# A three-helix minibinder against an Arc family protein

The surface this binder covers is long and mostly helical. It runs from a loop near the target's N-terminus, along a helix of mixed charged and nonpolar side chains, to a largely hydrophobic stretch on the C-terminal helices. The target is an Arc family DNA-binding protein from Mesorhizobium, and the binder has 78 residues.

Target sequence: MSRSPRPSFHVRLPPELKARLEAVRGGKSLNREVVDRLERSFGEDLASRFGEVIAAYLAPLDDEERAKVVDLASELAAMLMAKPRKRAP

Starting binder sequence: SLEEAFERLLKILPEPFRKRARVIKHQYEAFRPFIEELLEEEEEAGEEEEEEVAARILERARMYREELIAYAALMLSQ

Backbone model:
Amino acid sequence: MSRSPRPSFHVRLPPELKARLEAVRGGKSLNREVVDRLERSFGEDLASRFGEVIAAYLAPLDDEERAKVVDLASELAAMLMAKPRKRAP
Amino acid sequence: SLEEAFERLLKILPEPFRKRARVIKHQYEAFRPFIEELLEEEEEAGEEEEEEVAARILERARMYREELIAYAALMLSQ
Repeated sequence: MSRSPRPSFHVRLPPELKARLEAVRGGKSLNREVVDRLERSFGEDLASRFGEVIAAYLAPLDDEERAKVVDLASELAAMLMAKPRKRAP
Repeated sequence: SLEEAFERLLKILPEPFRKRARVIKHQYEAFRPFIEELLEEEEEAGEEEEEEVAARILERARMYREELIAYAALMLSQ
């Protein structure tokens, strides 16, 4: 089955971005390097936004209460940044 | 487990913060299938299409990020 061309829509990689991806991808395809970086970027973004919520909650707490919440929140932030998907190339 | 960690934290957070944390949990749950979709698209691409597919993946990721931001704003306005 042949693919239809996409209508009137065109997207290109900025040349500097393409060159940087090529320099670091090693044995991975260009696409795989992009997806790996997107996965990391989204995880880091979610962890950062989660940290902002927790920091706002922690601000009025005393030191004892704060310590209890920080331990739980730190565990969750680390999980948000982890890559759970197995690589099997 | 991540779900267990979310549940533990949501139970201790008061409602203004619990609502915000719940939005983040929802976005994480949507994020994983989105990444799997991108990986499936990458597997279907041939070498002659590699740069075009990579650019399309980046554009989809940009639009998805904007959707997540819009969703969070809607949930917090309630």

Every structure here is predicted, and every verdict on binding is computed from those models, not measured. Each step makes one or two swaps in the template, meaning the best design so far.

## 1. Arg32 to aspartate

With aspartate in place of Arg32 on binder helix 2, the predicted interface is likely far worse than the starting template's. The arginine forms a salt bridge with target Glu39 and rests against Pro84. The variant cannot be placed reliably, plausibly because a short acid would repel Glu39. Arginine stays.

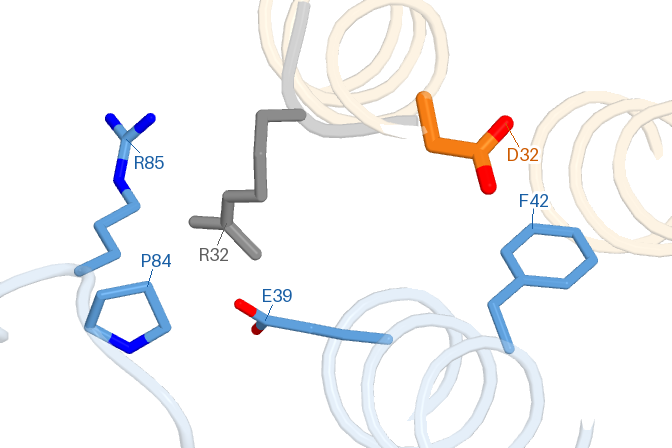
Aspartate (orange) in place of Arg32 (gray), overlaid on the template's pose, with target Glu39, Phe42, Pro84 and Arg85 in blue. Each close-up shows one of several predicted models, with close polar atoms joined by dashes; the description keeps to bonds found in a majority of the models.

## 2. Leu58 to tyrosine

Swapped into helix 3, tyrosine in place of Leu58 is predicted to impair binding. Leucine sits against target Val34 and Leu38, where a larger ring with a polar tip may not fit, though the variant's model is too uncertain to show this. The template keeps leucine.

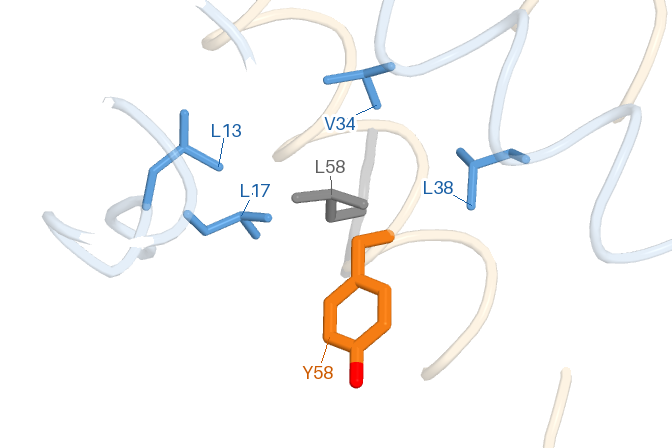
Tyrosine in place of Leu58, overlaid on the template's pose, with target Leu13, Leu17, Val34 and Leu38.

## 3. Leu2 to isoleucine, Ile69 to glutamate

With isoleucine in place of Leu2 and glutamate in place of Ile69, predicted affinity is higher. On helix 1, Ile2 keeps leucine's contacts with target Leu76 and Met79 and adds Leu80. On helix 3, position 69 goes from no lasting contact to a salt bridge with target Arg49. Either could explain the gain, and both enter the template.

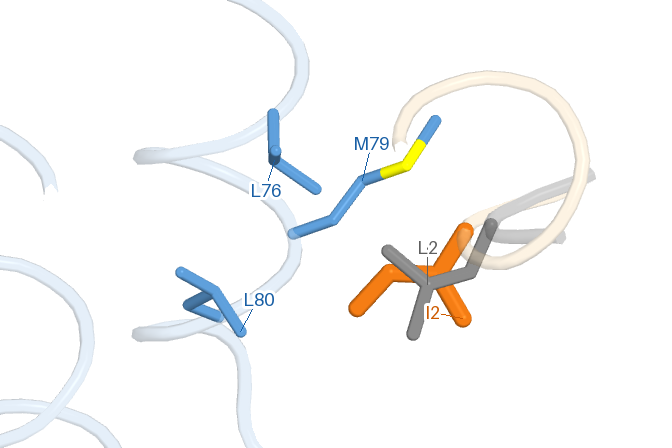
Isoleucine in place of Leu2, with target Leu76, Met79 and Leu80.

## 4. Pro14 to valine, Phe34 to isoleucine

Put valine in place of Pro14 and isoleucine in place of Phe34, and recognition is expected to deteriorate sharply. Pro14, in the binder's first loop, lies against target Tyr57, while Phe34 on helix 2 meets target Phe42. No dependable pose emerges, so a loosened loop and lost aromatic packing both remain possible causes. Neither swap is kept.

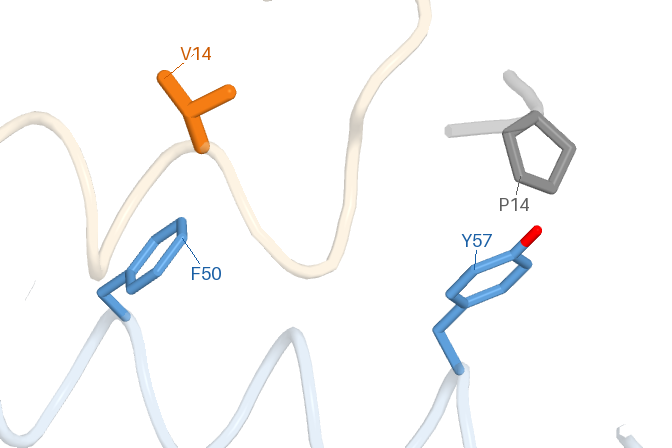
Valine in place of Pro14, overlaid on the template's pose, with target Phe50 and Tyr57.

## 5. Glu42 to valine

For valine in place of Glu42 on helix 2, the computed interface is likely better than the template's. Glutamate hydrogen-bonds to target Ser29, touches Asn31 and pairs with the target's Arg32; valine only touches Asn31. Elsewhere, binder Phe31 gains target Gly43 and Leu46. The local contacts don't explain the gain, though perhaps the polar bonds never repay the cost of stripping water from the acid. Val42 is carried forward.

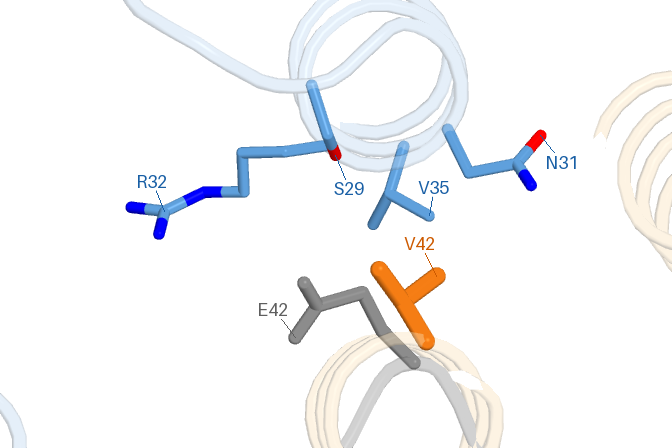
Valine in place of Glu42, with target Ser29, Asn31, Arg32 and Val35.

## 6. Phe31 to tyrosine

Introduced on helix 2, tyrosine in place of Phe31 leaves predicted binding about the same. The ring still meets target Phe42 and Leu46, though no longer Gly43. The shared aromatic ring seems to do the work, and the template retains phenylalanine.

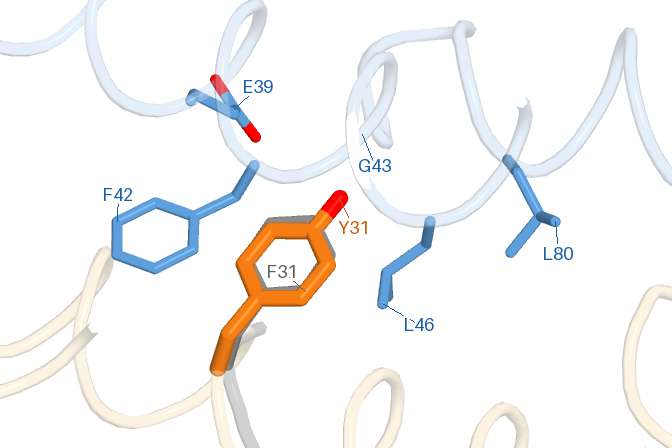
Tyrosine in place of Phe31, with target Phe42, Gly43 and Leu46.

## 7. Arg32 to lysine, Ala54 to glutamine

With lysine in place of Arg32 and glutamine in place of Ala54, modelled affinity is lower. Lysine still reaches target Pro84 but, despite its charge, loses the salt bridge to Glu39. On helix 3, glutamine keeps alanine's partners, target Leu13 and Asn31, with added packing against Asn31. The lost bridge or the extra bulk could be responsible, and both swaps are dropped.

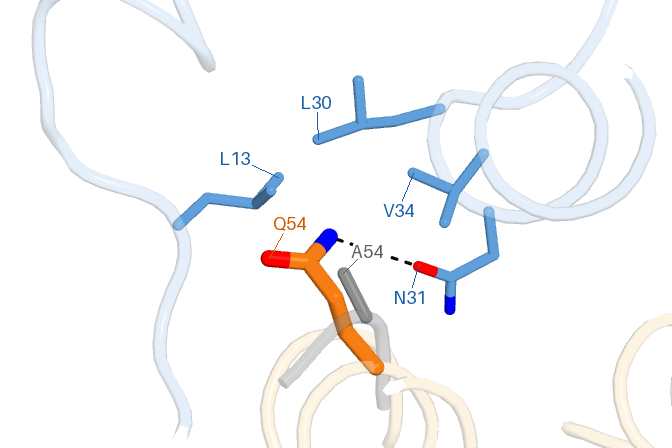
Glutamine in place of Ala54, with target Leu13, Leu30, Asn31 and Val34.

## 8. Ile2 to valine, Leu13 to methionine

Given valine in place of Ile2 and methionine in place of Leu13, recognition is expected to continue essentially unaltered. The smaller valine holds target Met79 but lets go of Leu76 and Leu80. In the binder's loop, methionine covers target Ile54 and Tyr57 just as leucine does. Both sites may accept similar nonpolar residues, or the two effects may cancel. The template stands.

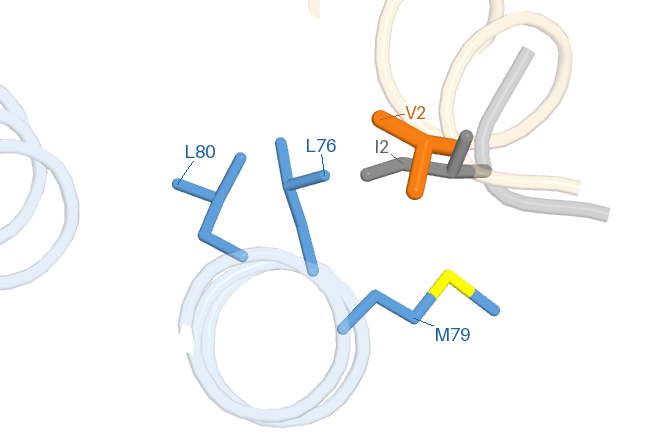
Valine in place of Ile2, with target Leu76, Met79 and Leu80.

## 9. Ile24 to tyrosine

Tyrosine in place of Ile24 gives a predicted interface that is likely far worse than the template's. From helix 2, isoleucine nestles among target Leu46, Arg49 and Phe50. The variant finds no convincing position on the target, which suggests that the site cannot take a long, rigid ring. Isoleucine remains.

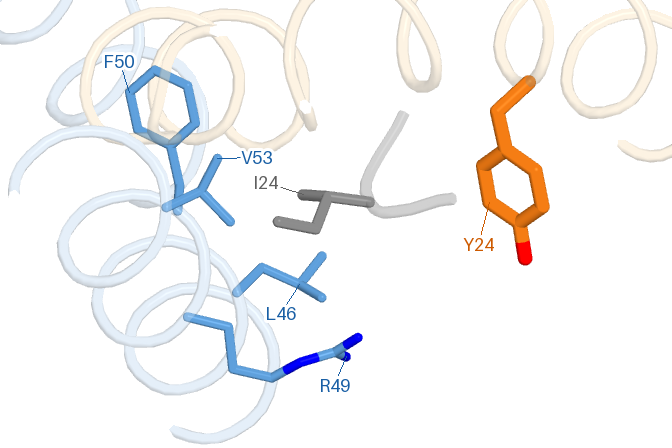
Tyrosine in place of Ile24, overlaid on the template's pose, with target Leu46, Arg49, Phe50 and Val53.

## 10. Glu50 to glutamine

Swapped into helix 3, glutamine in place of Glu50 severely impairs predicted binding. Glutamate lies against target Leu30 and hydrogen-bonds to its backbone, with a further backbone hydrogen bond involving Asn31. These residues begin a target helix, where exposed amide groups typically welcome a negative charge. Glutamine is similar in shape but neutral, so charge is the likely issue, although its pose is too uncertain to inspect. The swap is set aside.

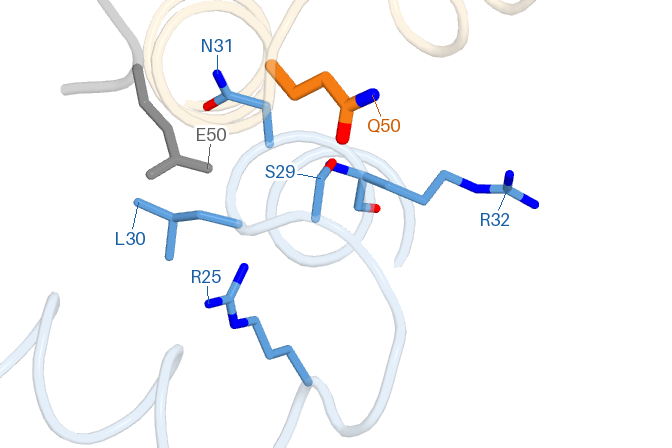
Glutamine in place of Glu50, overlaid on the template's pose, with target Arg25, Ser29, Leu30 and Asn31.

## 11. Glu50 to alanine

With alanine in place of Glu50, computed affinity is far lower. A methyl group cannot accept the hydrogen bond from the backbone of target Leu30, and again the complex is poorly defined. Since both neutral replacements fare badly, the carboxylate itself appears to matter. Glu50 stays.

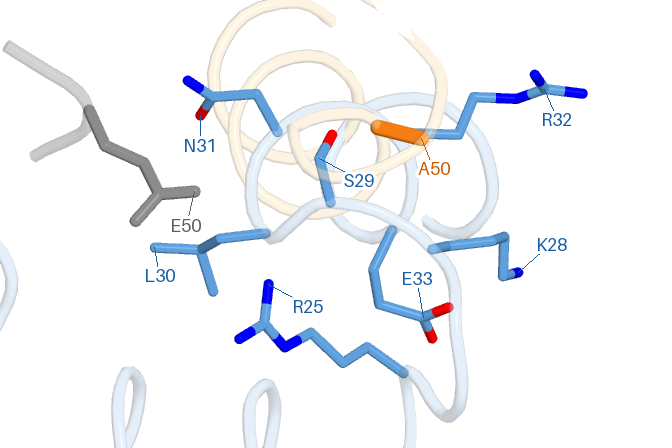
Alanine in place of Glu50, overlaid on the template's pose, with target Ser29, Leu30, Asn31 and Arg32.

## 12. Phe6 to alanine, Gln27 to serine

Put alanine in place of Phe6 and serine in place of Gln27, and recognition is predicted to deteriorate greatly. Phe6 on helix 1 covers target Leu76 and Leu80; Gln27 on helix 2 touches target Leu46 and hydrogen-bonds to Arg49. Both replacements are probably too short for those jobs, but there is no trustworthy pose and their effects cannot be separated. Neither goes forward.

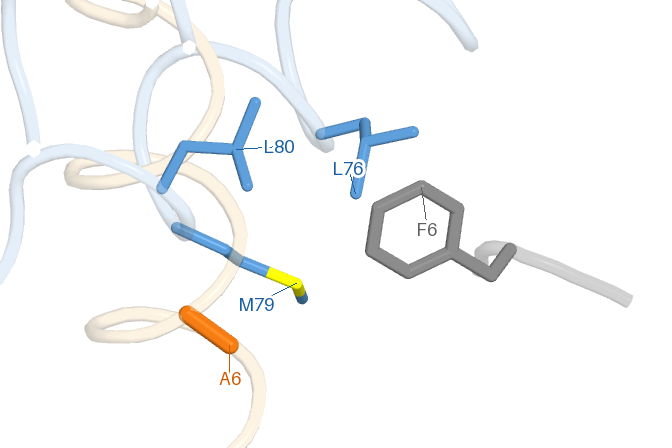
Alanine in place of Phe6, overlaid on the template's pose, with target Leu76, Met79 and Leu80.

## 13. Ala54 to histidine, Ala55 to glutamine

For histidine in place of Ala54 and glutamine in place of Ala55, the modelled interface is likely far worse than the template's. Histidine adds target Leu30 to alanine's contacts with Leu13 and Asn31, while Gln55 only grazes target Val11, against which Ala55 packs. The binder shifts, and helix 2 loses contacts, including the hydrogen bond from Gln27 to target Arg49. Bulk on this face of helix 3 may lever the binder out of position. Both alanines are retained.

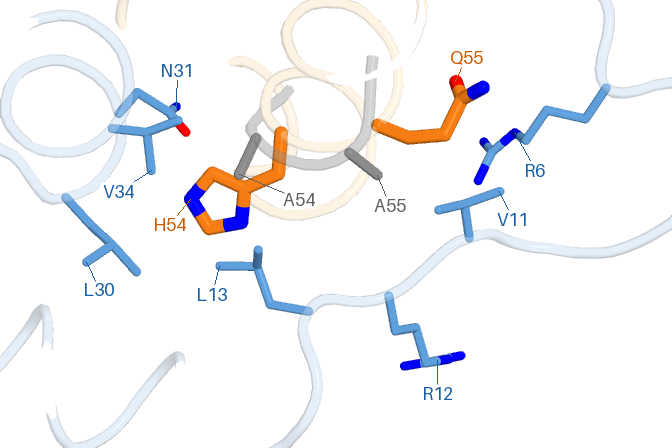
Histidine and glutamine in place of Ala54 and Ala55, with target Val11, Leu13, Leu30 and Asn31.

## 14. Leu9 to alanine

On helix 1, alanine in place of Leu9 weakens predicted binding. Leucine spans target Phe50, Ile54 and Leu72, whereas alanine reaches only Phe50. Binder Ile12 picks up target Leu72, but the hydrophobic patch is probably left underfilled. The template keeps Leu9.

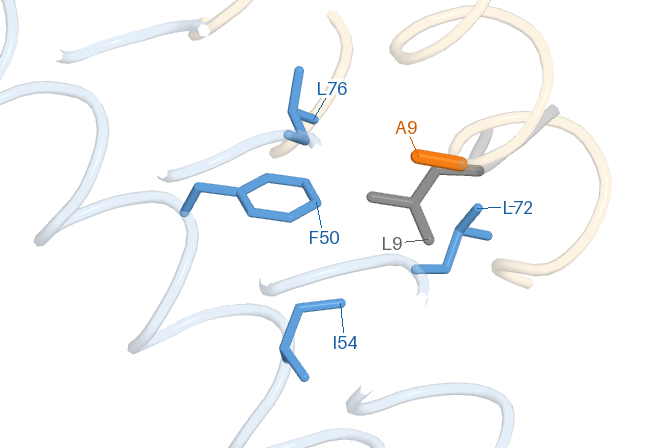
Alanine in place of Leu9, with target Phe50, Ile54, Leu72 and Leu76.

## 15. Arg8 to proline, Leu39 to phenylalanine

With proline in place of Arg8 and phenylalanine in place of Leu39, expected affinity is about the same. Proline touches target Leu72, as arginine does. On helix 2, phenylalanine keeps target Arg32 and Val35 but loses Arg87. Proline usually strains a helix, so its apparent tolerance in helix 1 deserves caution. The template is unchanged.

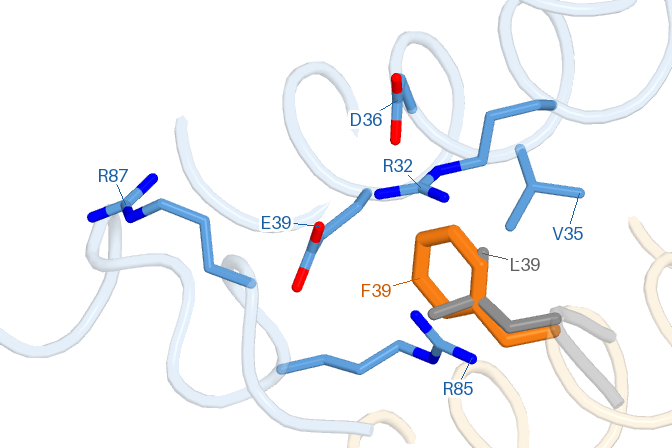
Phenylalanine in place of Leu39, with target Arg32, Val35 and Arg87.

## 16. Ala21 to leucine

Put leucine in place of Ala21, and recognition is predicted to improve. Alanine on helix 2 makes no consistent contact, but leucine reaches target Phe50, which binder Leu9 and Ile24 also touch. Nearby contacts rearrange, with Leu9 trading target Ile54 for Leu76. The longer side chain probably fills spare room around the ring, and Leu21 joins the template.

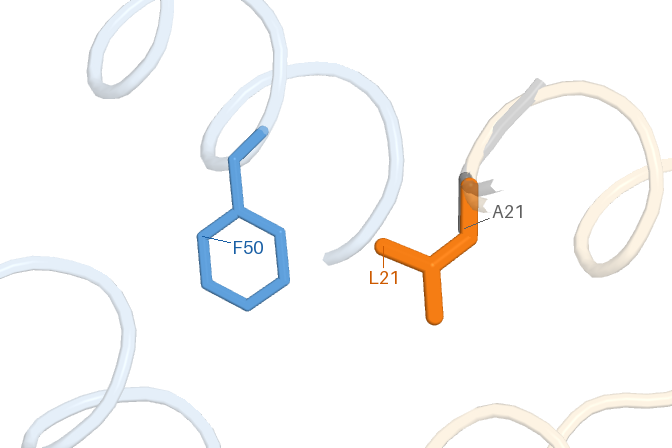
Leucine in place of Ala21, with target Phe50.

## 17. Glu49 to aspartate

With aspartate in place of Glu49, the computed interface is likely on a par with the template's. The position lies in the loop before helix 3, and neither acid engages the target steadily, so shortening it presumably costs little. Glutamate is left as it is.

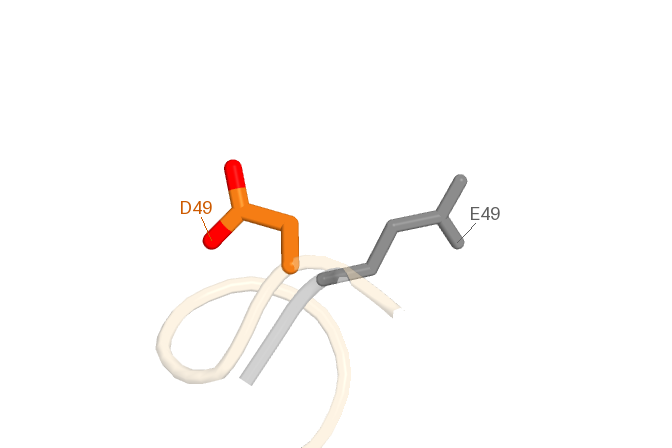
Aspartate in place of Glu49, with no target residue near enough to draw.

## 18. Ile2 to lysine

Swapped into the template, lysine in place of Ile2 impairs modelled binding. Of target Leu76, Met79 and Leu80, lysine retains only Met79, and binder Ala5 and Leu9 also lose Leu76. Valine in step 8 likewise touches only Met79, with no net penalty in that pair, so the trouble may be a charge beside this nonpolar patch. Isoleucine stays.

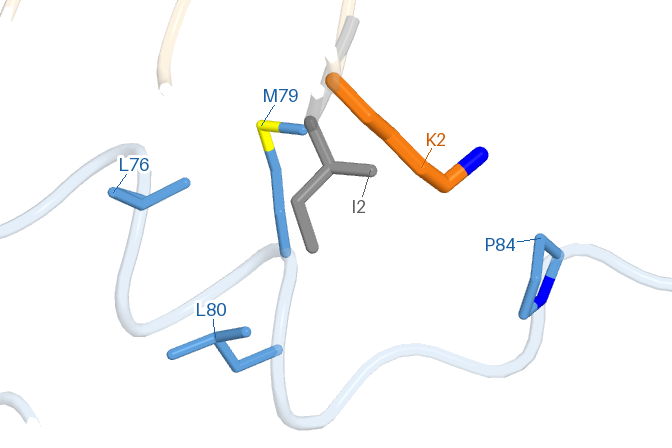
Lysine in place of Ile2, with target Leu76, Met79, Leu80 and Pro84.

## 19. Arg8 to alanine, Ile35 to leucine

With alanine in place of Arg8 and leucine in place of Ile35, predicted affinity is lower. Alanine scarcely reaches arginine's partner, target Leu72. Leucine still meets target Glu39, but along helix 2, Phe31 loses target Gly43 and Leu46, and Phe34 loses target Phe42. The altered branching may disturb these rings, though neither swap is tested alone. Both are dropped.

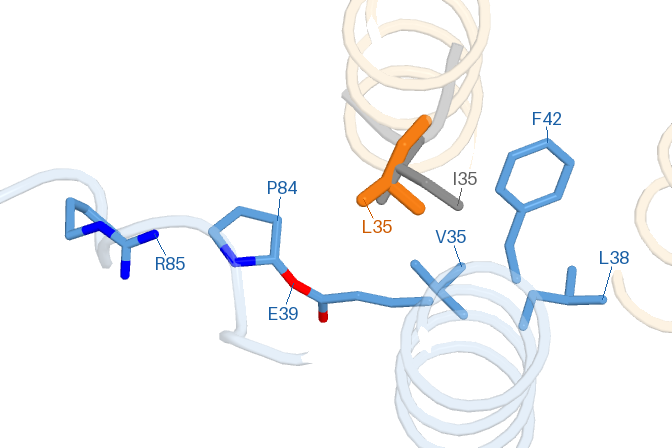
Leucine in place of Ile35, with target Val35, Leu38, Glu39 and Phe42.

## The final design and what the target wants

The best of the series is the template from step 16, carrying Ile2, Leu21, Val42 and Glu69. Its interface is modelled with confidence, and its predicted binding is far better than the starting design's.

Final binder sequence: SIEEAFERLLKILPEPFRKRLRVIKHQYEAFRPFIEELLEEVEEAGEEEEEEVAARILERARMYREELEAYAALMLSQ

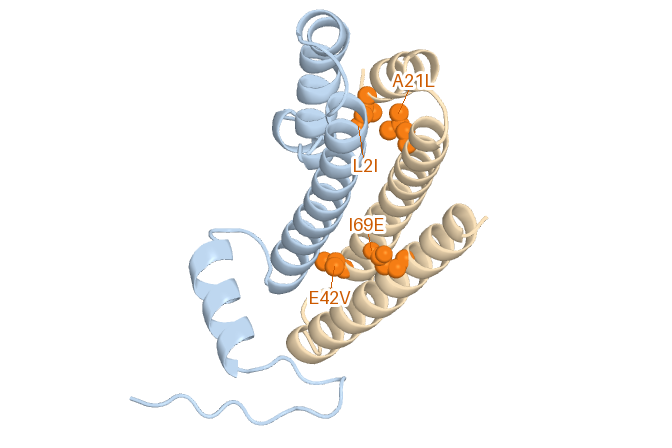
The whole final complex, with the target pale blue, the binder pale orange and the side chains that differ from the start as orange spheres.

The predictions favor well-fitted nonpolar side chains over the target's C-terminal helices. Binder Leu9, Leu21 and Ile24 surround target Phe50, while Ile2 and Phe6 cover target Leu76 and Leu80. Toward the middle, they favor an aromatic ring at binder position 31 against target Phe42, arginine at 32 opposite target Glu39, and valine over glutamate at 42. On helix 3, they favor glutamate at 50 for the backbone of target Leu30, and leucine at 58 for target Val34 and Leu38.

Support for binder Phe6, Pro14, Gln27, Phe34, Ile35, Glu69 and the small alanines at 54 and 55 is less direct, because it comes from paired swaps. The changes to avoid, on these predictions, are lysine at binder position 2, alanine at 9, tyrosine at 24 or 58, an acid at 32, a neutral residue at 50 and, probably, added bulk at 54 and 55.